The target is a MerR family transcriptional regulator from Adhaeribacter.

Target sequence: MMNYIAIEEFCQHYGVEVRLIQEFANFGLVRLHTNQDRQVIPASEVKQLERMLRLALDLDLNPEGIDVILNMRQEMQRLRRKTQRLQNRLRRLEQERHWNLLEGPQSRGFIVDVGE

Starting minibinder sequence: MNEERVREFREIMDELLSVAELLDEVREELREMGERLAEVAGRVDEQTAGAIAVAYAIVVASNSGLPEEEKEAILEEVEERFPGHLKELKEILS

In silico complex, binder last:
Amino acid sequence: MMNYIAIEEFCQHYGVEVRLIQEFANFGLVRLHTNQDRQVIPASEVKQLERMLRLALDLDLNPEGIDVILNMRQEMQRLRRKTQRLQNRLRRLEQERHWNLLEGPQSRGFIVDVGE
Amino acid sequence: MNEERVREFREIMDELLSVAELLDEVREELREMGERLAEVAGRVDEQTAGAIAVAYAIVVASNSGLPEEEKEAILEEVEERFPGHLKELKEILS
């Protein structure tokens, strides 16, 4: 079930004007929906809107700059997942090689028989 | 010829090549990102360009595989060059 929050409630909570959220929407940073004549956003998008506010208010970025940074965040999260998979595979390979080379006669038999 | 040993070696080699390909993909994506960001930085205001530079440094450091000490040293240099951005962007990009 999808939960929505009215942008007026969001703005009251963060102490900002509704016009600011509408500017984000006009630029295309967030999609506003209409529910019973009120502009709303899905609750799942509240975090992203909060990030937009922090970038606008704390770093003085305009909507274009905010868009750039948030796109970089999305790409970073995807790359982080790839990098984690890479690190996990490297650890597994290193452990398997050490096990094959250092474990008991079966592992050493493997290595000793290669050159003969 | 020891066929079992050859097969095992080939399997390890294939796995290492697969890892190398994944590493190359990450490096290429970072290079492509940097090229796009350099173009954007050339046409935005100074505040945005500074934020882009710091954010890119965070992305690169996070995907570098460097020890945490070295990542911190690199990011401290970036903070000196573009003060006021690092703390906020680290939280936003996390």

Nothing here was measured in a laboratory: every structure is a computer prediction, and every effect was judged from the predicted interface.

## Step 1: Ser62 and Glu91

The binder received isoleucine in place of Ser62, which grazed the target's Met76, and lysine in place of Glu91, which formed a salt bridge with the target's Arg54. Computed binding stayed about level, so the starting design remained the running best. Ile62 only brushed the target's Arg80, and Lys91 found no lasting partner. The bridge to Arg54 therefore seemed dispensable.

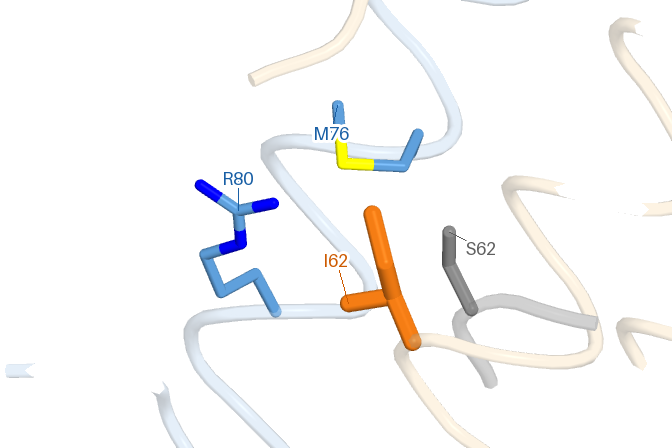
Isoleucine in place of Ser62 near the target's Met76 and Arg80, with the old side chain gray, the new one orange and target residues blue. Here and below, any dashes link polar atoms that lie close in one sampled model; the text follows the consensus of the predictions, so the two can differ.

## Step 2: Leu22 and Leu37

Phenylalanine went in place of Leu22, a loop residue lying against the target's Lys82 and Leu86, and lysine in place of Leu37, which rested on the target's Met72. Predicted affinity decreased sharply, and both mutations were dropped. No reliable bound arrangement emerged. A charge beside methionine could have been costly, as could a bulky ring in the loop.

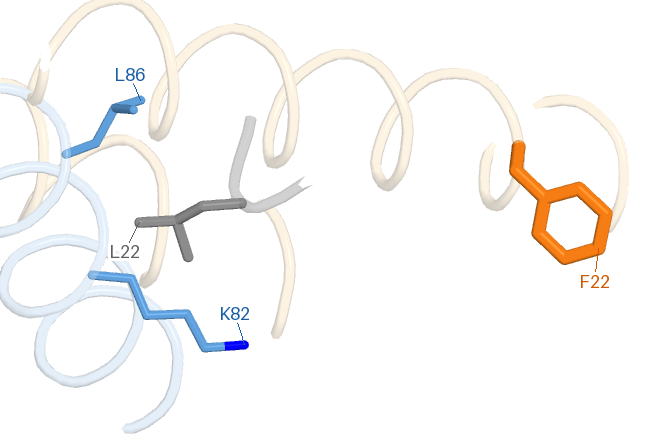
Phenylalanine in place of Leu22, overlaid on the earlier pose, with the target's Lys82 and Leu86.

## Step 3: Leu16 and Ile52

This step put phenylalanine in place of Leu16, which lightly touched the target's Leu93, and tyrosine in place of Ile52, which contacted the target's Val68. The variant scored alongside the running best and was not kept. The binder shifted, with Tyr52 meeting the target's Leu61, Gly65 and Ile69 and hydrogen bonding to Asn62, while Phe16 skimmed Leu86. Contacts lost along the binder's first helix may have offset those gained.

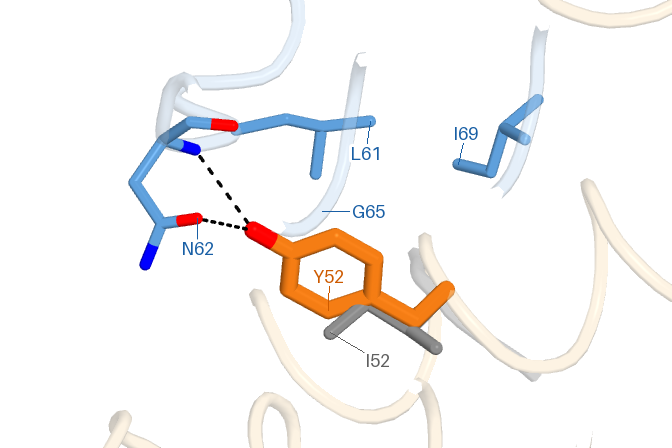
Tyrosine in place of Ile52, with the old binder overlaid on the new pose, near the target's Leu61, Asn62, Gly65 and Ile69.

## Step 4: Asp45 and Leu93

Lysine was tried in place of Asp45, a loop residue just reaching the target's Asn62, with proline in place of the binder's Leu93, which leaned on the target's Arg73 and Met76. The result was a large predicted loss, and the pair was discarded. The binder could not be placed with confidence. Proline lacks the backbone hydrogen that a helix needs and may have distorted the last helix, though the charge reversal at 45 could also have mattered.

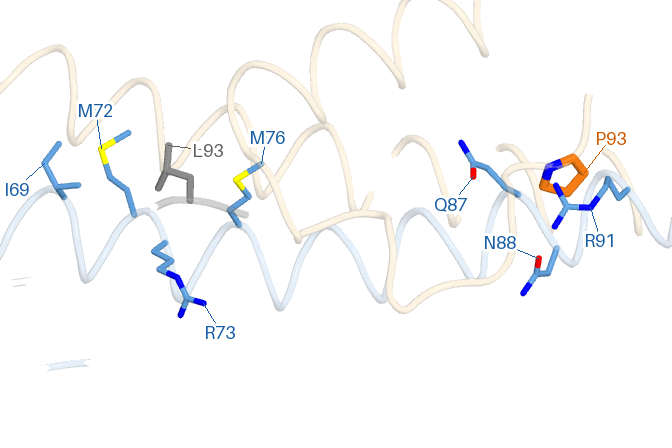
Proline in place of Leu93, overlaid on the earlier pose, near the target's Ile69, Met72, Arg73 and Met76.

## Step 5: Glu29 and Ile52

Aspartate in place of Glu29 shortened a side chain that bridged to the target's Arg78 and Lys82 and touched Leu79. Valine in place of Ile52 trimmed the residue facing the target's Val68. Computed binding went down, so neither was retained. Asp29 held on to Lys82 and Leu79 but lost Arg78, and Val52 still met Val68. Shorter reach at either position might explain the decline.

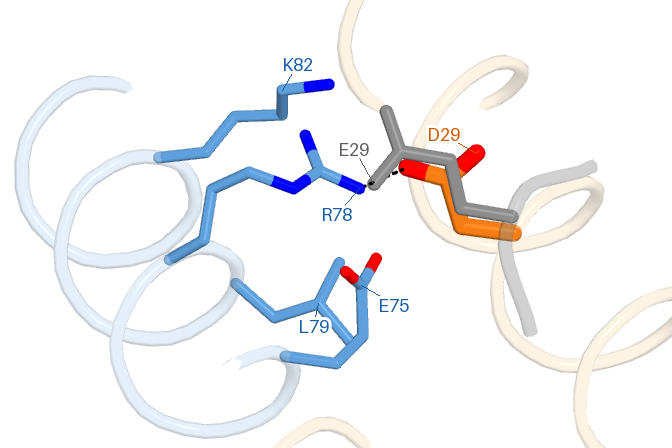
Aspartate in place of Glu29, with the target's Glu75, Arg78, Leu79 and Lys82.

## Step 6: Glu4 and Glu29

The binder took asparagine in place of Glu4, which had no regular target contact, and glutamine in place of Glu29, the partner of the target's Arg78, Leu79 and Lys82. Predicted affinity hardly moved, and the running best stood. Asn4 stayed clear of the target, while Gln29 touched Leu79 and hydrogen bonded to Lys82. Since the Arg78 bridge vanished here too, its loss alone probably did not explain step 5.

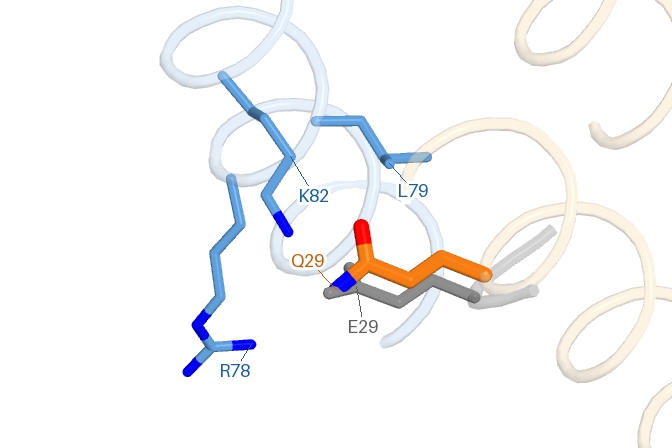
Glutamine in place of Glu29, with the target's Arg78, Leu79 and Lys82.

## Step 7: Glu25 and Ala51

Isoleucine in place of Glu25 removed a salt bridge to the target's Lys82, and glycine in place of Ala51 removed a methyl group resting on the target's Leu61. There was no clear predicted gain or loss, and neither mutation was adopted. Ile25 lay along Lys82, and Gly51 grazed the target's Ile69. The binder's second helix picked up contacts with the target's Glu64, Val68 and Met72, perhaps in compensation.

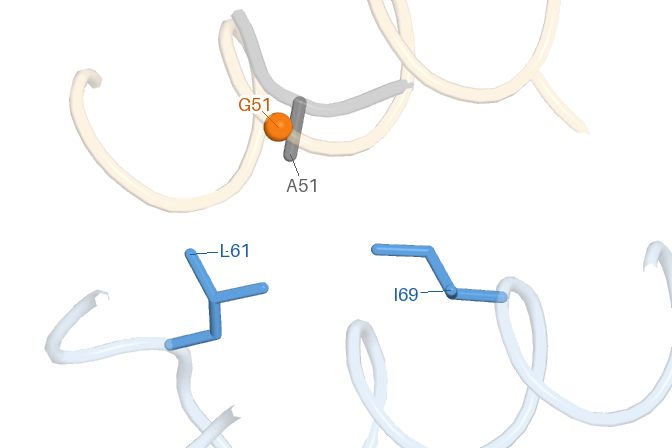
Glycine in place of Ala51, with the target's Leu61 and Ile69.

## Step 8: Gln47 and Glu91

Leucine went in place of Gln47, which hydrogen bonded to the backbone of the target's Leu59, and alanine in place of Glu91, the partner of the target's Arg54. The pair was predicted to destabilize the complex severely and was rejected. No trustworthy pose remained. Because the Glu91 bridge had been expendable in step 1, suspicion fell on Leu47, whose side chain cannot form a hydrogen bond.

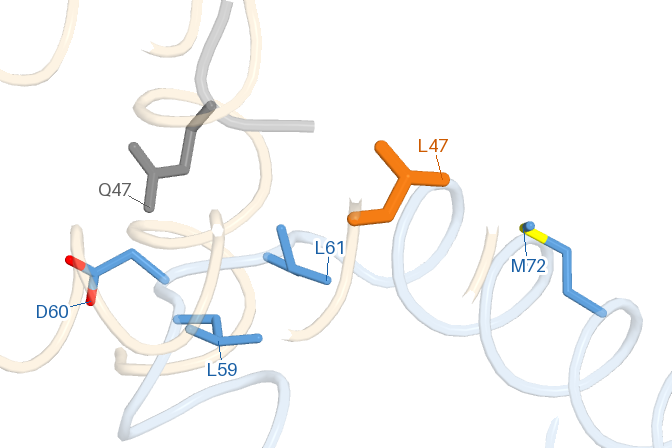
Leucine in place of Gln47, overlaid on the earlier pose, near the target's Leu59, Asp60 and Leu61.

## Step 9: Glu8 and Leu89

Here phenylalanine stood in place of Glu8, which brushed the target's Phe110, and tryptophan in place of Leu89, which sat against the target's Leu59. The variant scored far below the running best and was set aside. Phe8 met the target's Asn100, and Trp89 spread across Leu55, Leu59 and Ile69. The binder's Arg43 lost its salt bridge to the target's Glu64, so the large ring may have disturbed the surrounding fit despite touching more.

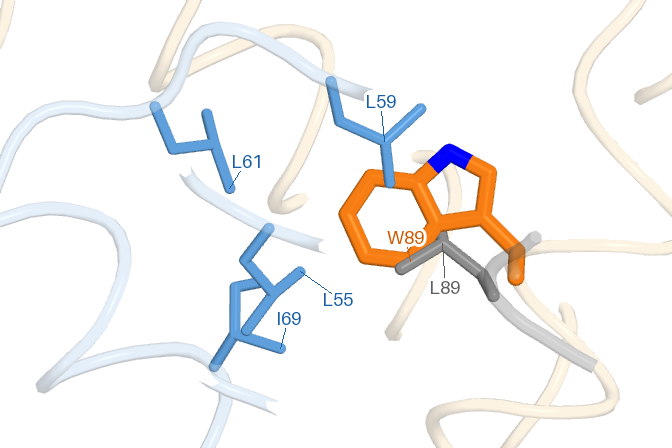
Tryptophan in place of Leu89, with the target's Leu55, Leu59, Leu61 and Ile69.

## Step 10: Glu88 and Ile92

Arginine was introduced in place of Glu88, which bridged to the target's Arg54, touched Leu59 and lay near the like-charged Asp58. Glycine went in place of Ile92, which nestled against the target's Arg51, Arg54 and Leu55 and bonded through its backbone to Arg73. Computed binding went down steeply, and the pair was abandoned. The binder's position became uncertain. Glycine would strip away nonpolar packing and loosen the helix, while Arg88 might repel Arg54.

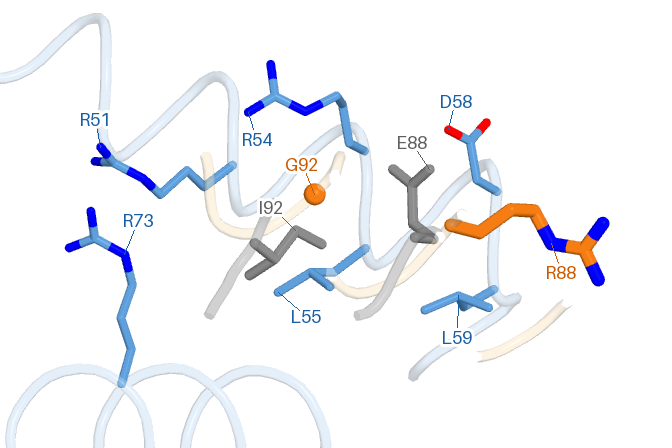
Glycine in place of Ile92 and arginine in place of Glu88, near the target's Arg51, Arg54, Leu55, Asp58 and Leu59.

## Step 11: Ala55 and Ile92

Methionine in place of Ala55 enlarged a residue facing the target's Met72, and tyrosine in place of Ile92 enlarged the one against the target's Arg51, Arg54 and Leu55. A heavy predicted loss followed, leaving the running best unchanged. There was no dependable pose to inspect. Crowding at either site was plausible, and together with step 10 this hinted that position 92 suited a medium-sized side chain.

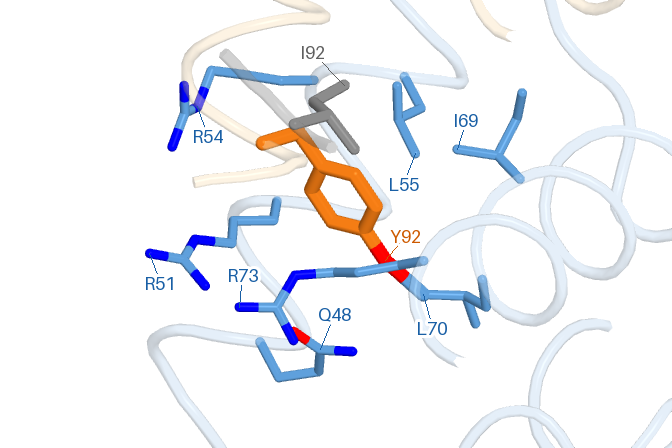
Tyrosine in place of Ile92, near the target's Arg51, Arg54, Leu55 and Arg73.

## Step 12: Leu22 and Leu89

This step placed arginine in place of Leu22, beside the target's Lys82 and Leu86, and lysine in place of Leu89, beside the target's Leu59. Predicted affinity decreased greatly, and neither mutation survived. The prediction settled on no convincing arrangement. Both mutations put charge where leucine had covered nonpolar surface, and either could have been responsible.

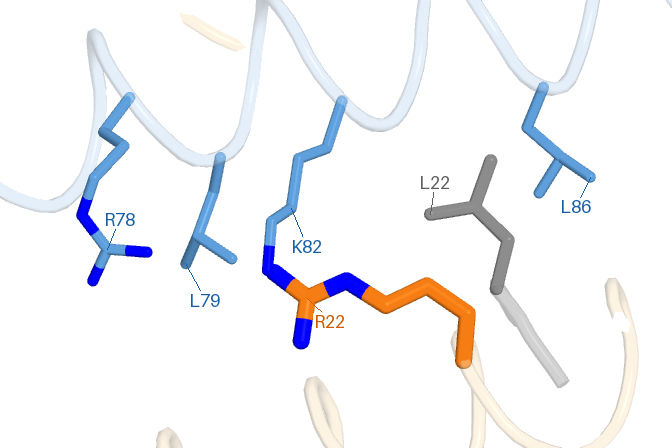
Arginine in place of Leu22, overlaid on the earlier pose, near the target's Arg78, Leu79, Lys82 and Leu86.

## Step 13: Glu4 and Leu89

Alanine went in place of Glu4, which stood clear of the target, and phenylalanine in place of Leu89, the neighbor of the target's Leu59. This variant scored far below the running best and was dropped. Ala4 engaged nothing, while Phe89 touched the target's Leu59 and Ile69. Position 4 had accepted a change in step 6, making Phe89 the likelier cause. As with tryptophan, a ring seemed to fit less well than leucine.

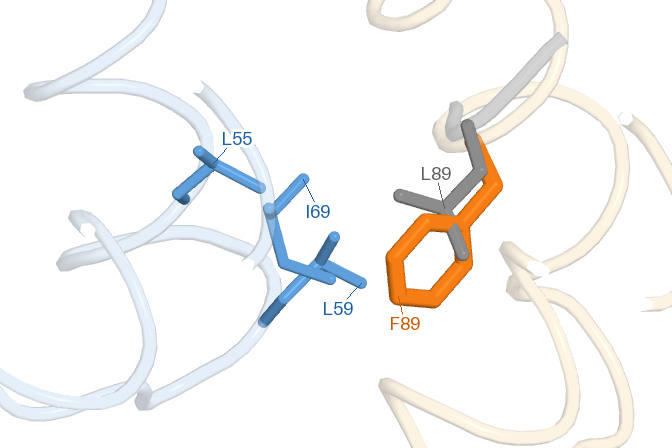
Phenylalanine in place of Leu89, with the target's Leu55, Leu59 and Ile69.

## Step 14: Val19 and Arg43

The binder received isoleucine in place of Val19, which contacted the target's Leu86 and Leu90, and histidine in place of Arg43, which bridged to the target's Glu64. Computed binding was essentially unchanged, so the running best stayed. Ile19 additionally reached the target's Arg89, and His43 made no persistent contact. Either the effects cancelled or both were small, which made the lost bridge an unlikely sole cause in step 9.

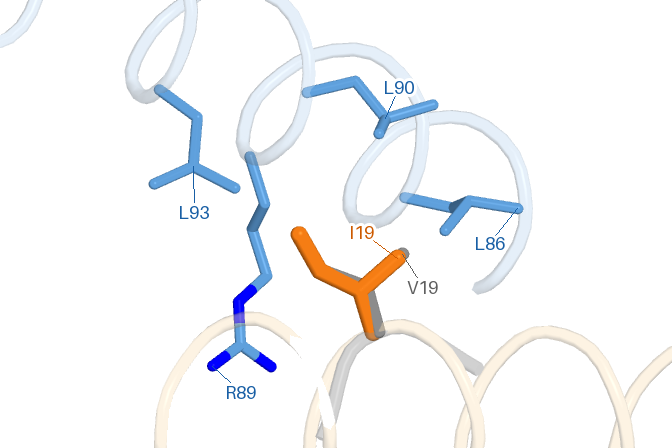
Isoleucine in place of Val19, with the target's Leu86, Arg89, Leu90 and Leu93.

## Step 15: Ile12 and Asp45

Leucine was tried in place of Ile12, which had no stable target contact, and alanine in place of Asp45, at the fringe of the target's Asn62. The mutations were predicted to destabilize the complex strongly and were discarded. No credible pose was found, and the old contacts did not explain why. Asp45 had also been replaced in step 4, so it may have supported the binder's own loop.

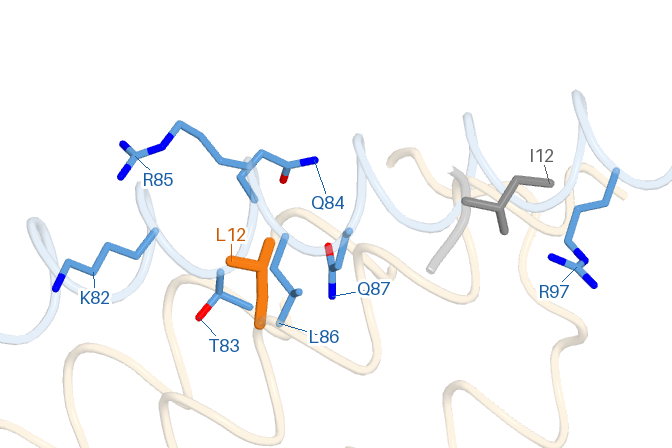
Leucine in place of Ile12, overlaid on the earlier pose, near the target's Lys82, Thr83, Leu86 and Gln87.

## Step 16: Leu16 and Glu25

Two earlier mutations were combined: phenylalanine in place of Leu16, which grazed the target's Leu93, and isoleucine in place of Glu25, which bridged to the target's Lys82. Predicted affinity held steady, and the pair was not carried forward. Phe16 settled against the target's Leu90, Leu93 and Trp99, while Ile25 only skimmed Lys82. Both positions again appeared tolerant.

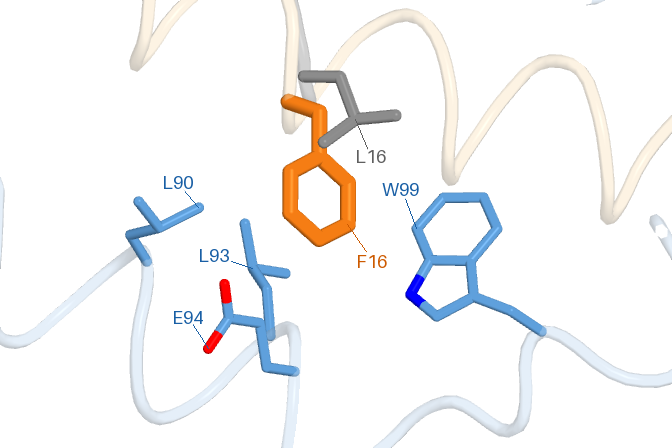
Phenylalanine in place of Leu16, with the old binder overlaid on the new pose, near the target's Leu90, Leu93 and Trp99.

## Step 17: Glu88 and Leu93

Asparagine went in place of Glu88, which contacted the target's Arg54, Asp58 and Leu59, and tyrosine in place of the binder's Leu93, which lay on the target's Arg73 and Met76. The variant scored about even with the running best and did not replace it. Asn88 retained only Leu59. Tyr93 covered the target's Ile69, Met72, Arg73 and Met76 and hydrogen bonded to the backbone of Ile69 and Arg73. A benefit from the ring might have been masked by the losses at 88.

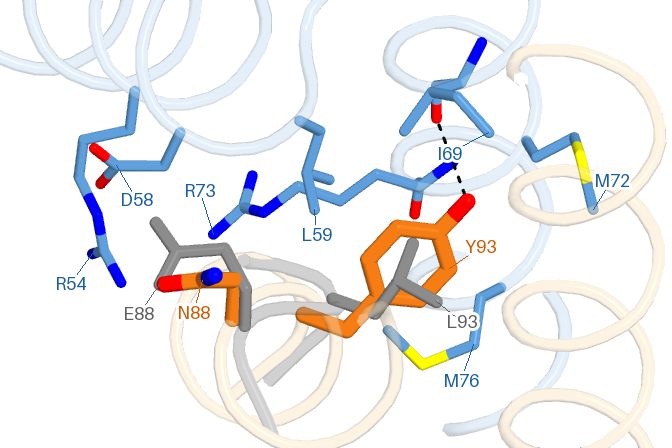
Tyrosine in place of Leu93 and asparagine in place of Glu88, near the target's Arg54, Leu59, Ile69, Met72, Arg73 and Met76.

## Step 18: Leu93 and Ser94

The binder took phenylalanine in place of Leu93, against the target's Arg73 and Met76, and alanine in place of Ser94, whose backbone hydrogen bonded to Arg73. Computed binding went up, and this variant became the running best. Phe93 extended its packing to the target's Ile69 and Met72 and bonded through its backbone to Arg80, while Ala94 merely brushed Arg73 and Arg80. The ring probably filled this largely nonpolar patch better than leucine, although its effect was not separated from that of Ala94.

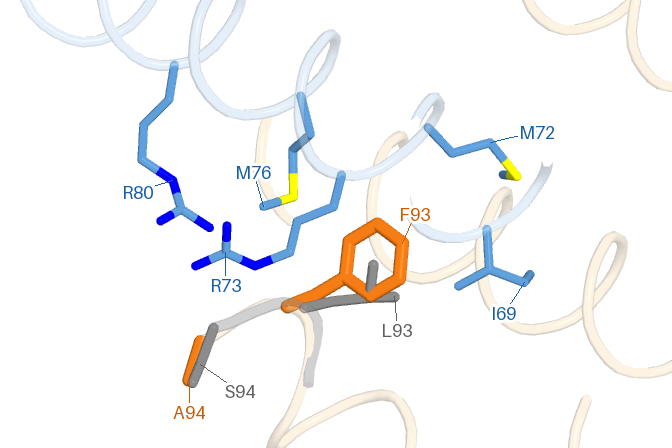
Phenylalanine in place of Leu93 and alanine in place of Ser94, with the target's Ile69, Met72, Arg73, Met76 and Arg80.

## Step 19: Gln47 and Asn63

Building on Phe93 and Ala94, this step put asparagine in place of Gln47, which bonded to the backbone of the target's Leu59, and leucine in place of Asn63, which touched the target's Leu79 and hydrogen bonded to Thr83. Predicted affinity increased greatly, giving a new running best. Asn47 preserved the backbone bond, and Leu63 lay against Leu79 and Arg80. The binder's Thr48 now met the target's Leu61, and Ser62 hydrogen bonded to Arg80 as Phe93 released it. Leucine probably suited the nonpolar surface of Leu79 and the stem of Arg80, but the two mutations shared the credit.

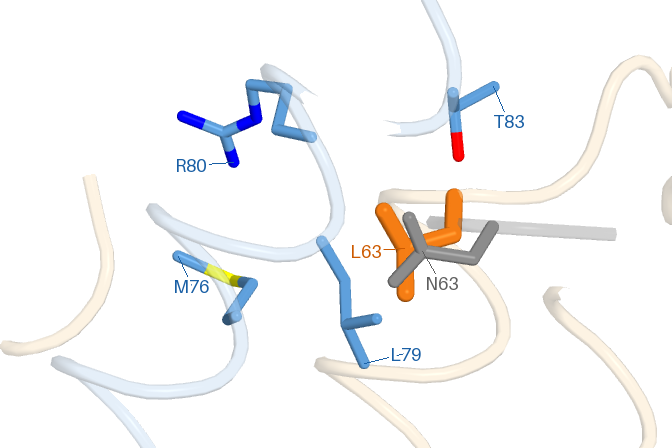
Leucine in place of Asn63, with the target's Met76, Leu79, Arg80 and Thr83.

## What the predictions favored

The best design overall came from step 19. It carried Asn47, Leu63, Phe93 and Ala94, and its computed binding was far above that of the start.

Final sequence: MNEERVREFREIMDELLSVAELLDEVREELREMGERLAEVAGRVDENTAGAIAVAYAIVVASLSGLPEEEKEAILEEVEERFPGHLKELKEIFA

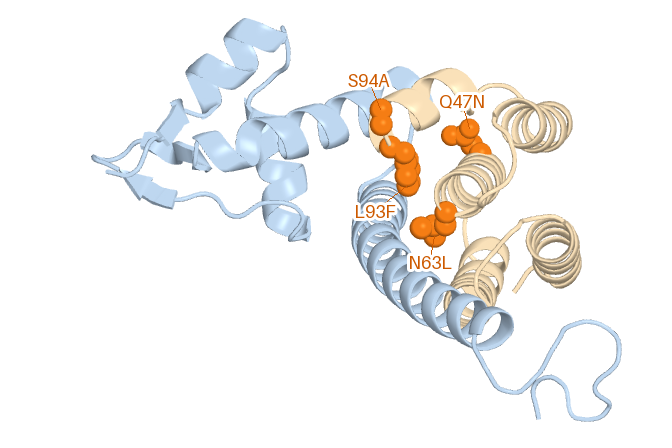
The whole final complex, with the target pale blue, the binder pale orange and side chains that differ from the start as orange spheres.

The predictions favored nonpolar cover along the target's helical stretch from Val68 to Leu79. The binder supplied Ile52 at Val68, Leu37, Ala55 and Tyr56 at Met72, Val59 at Met76, and Leu30 and Leu63 at Leu79, with the ring of Phe93 spanning Ile69 to Met76. Near the target's Leu55 and Leu59, they favored medium aliphatic side chains, Leu89 and Ile92, and an amide at binder position 47 able to bond to the Leu59 backbone.

The salt bridges from the binder's Glu25, Glu29, Arg43 and Glu91 could each be lost with little predicted cost, and its first helix made no firm contact in the final model. Because mutations came in pairs, the cautions remained inferences. On the binder, the predictions argued against rings or charge at 22 and 89, lysine at 37, leucine at 47, methionine at 55, arginine at 88, glycine or tyrosine at 92, proline at 93, shortening 29 and 52 together, and replacing Asp45.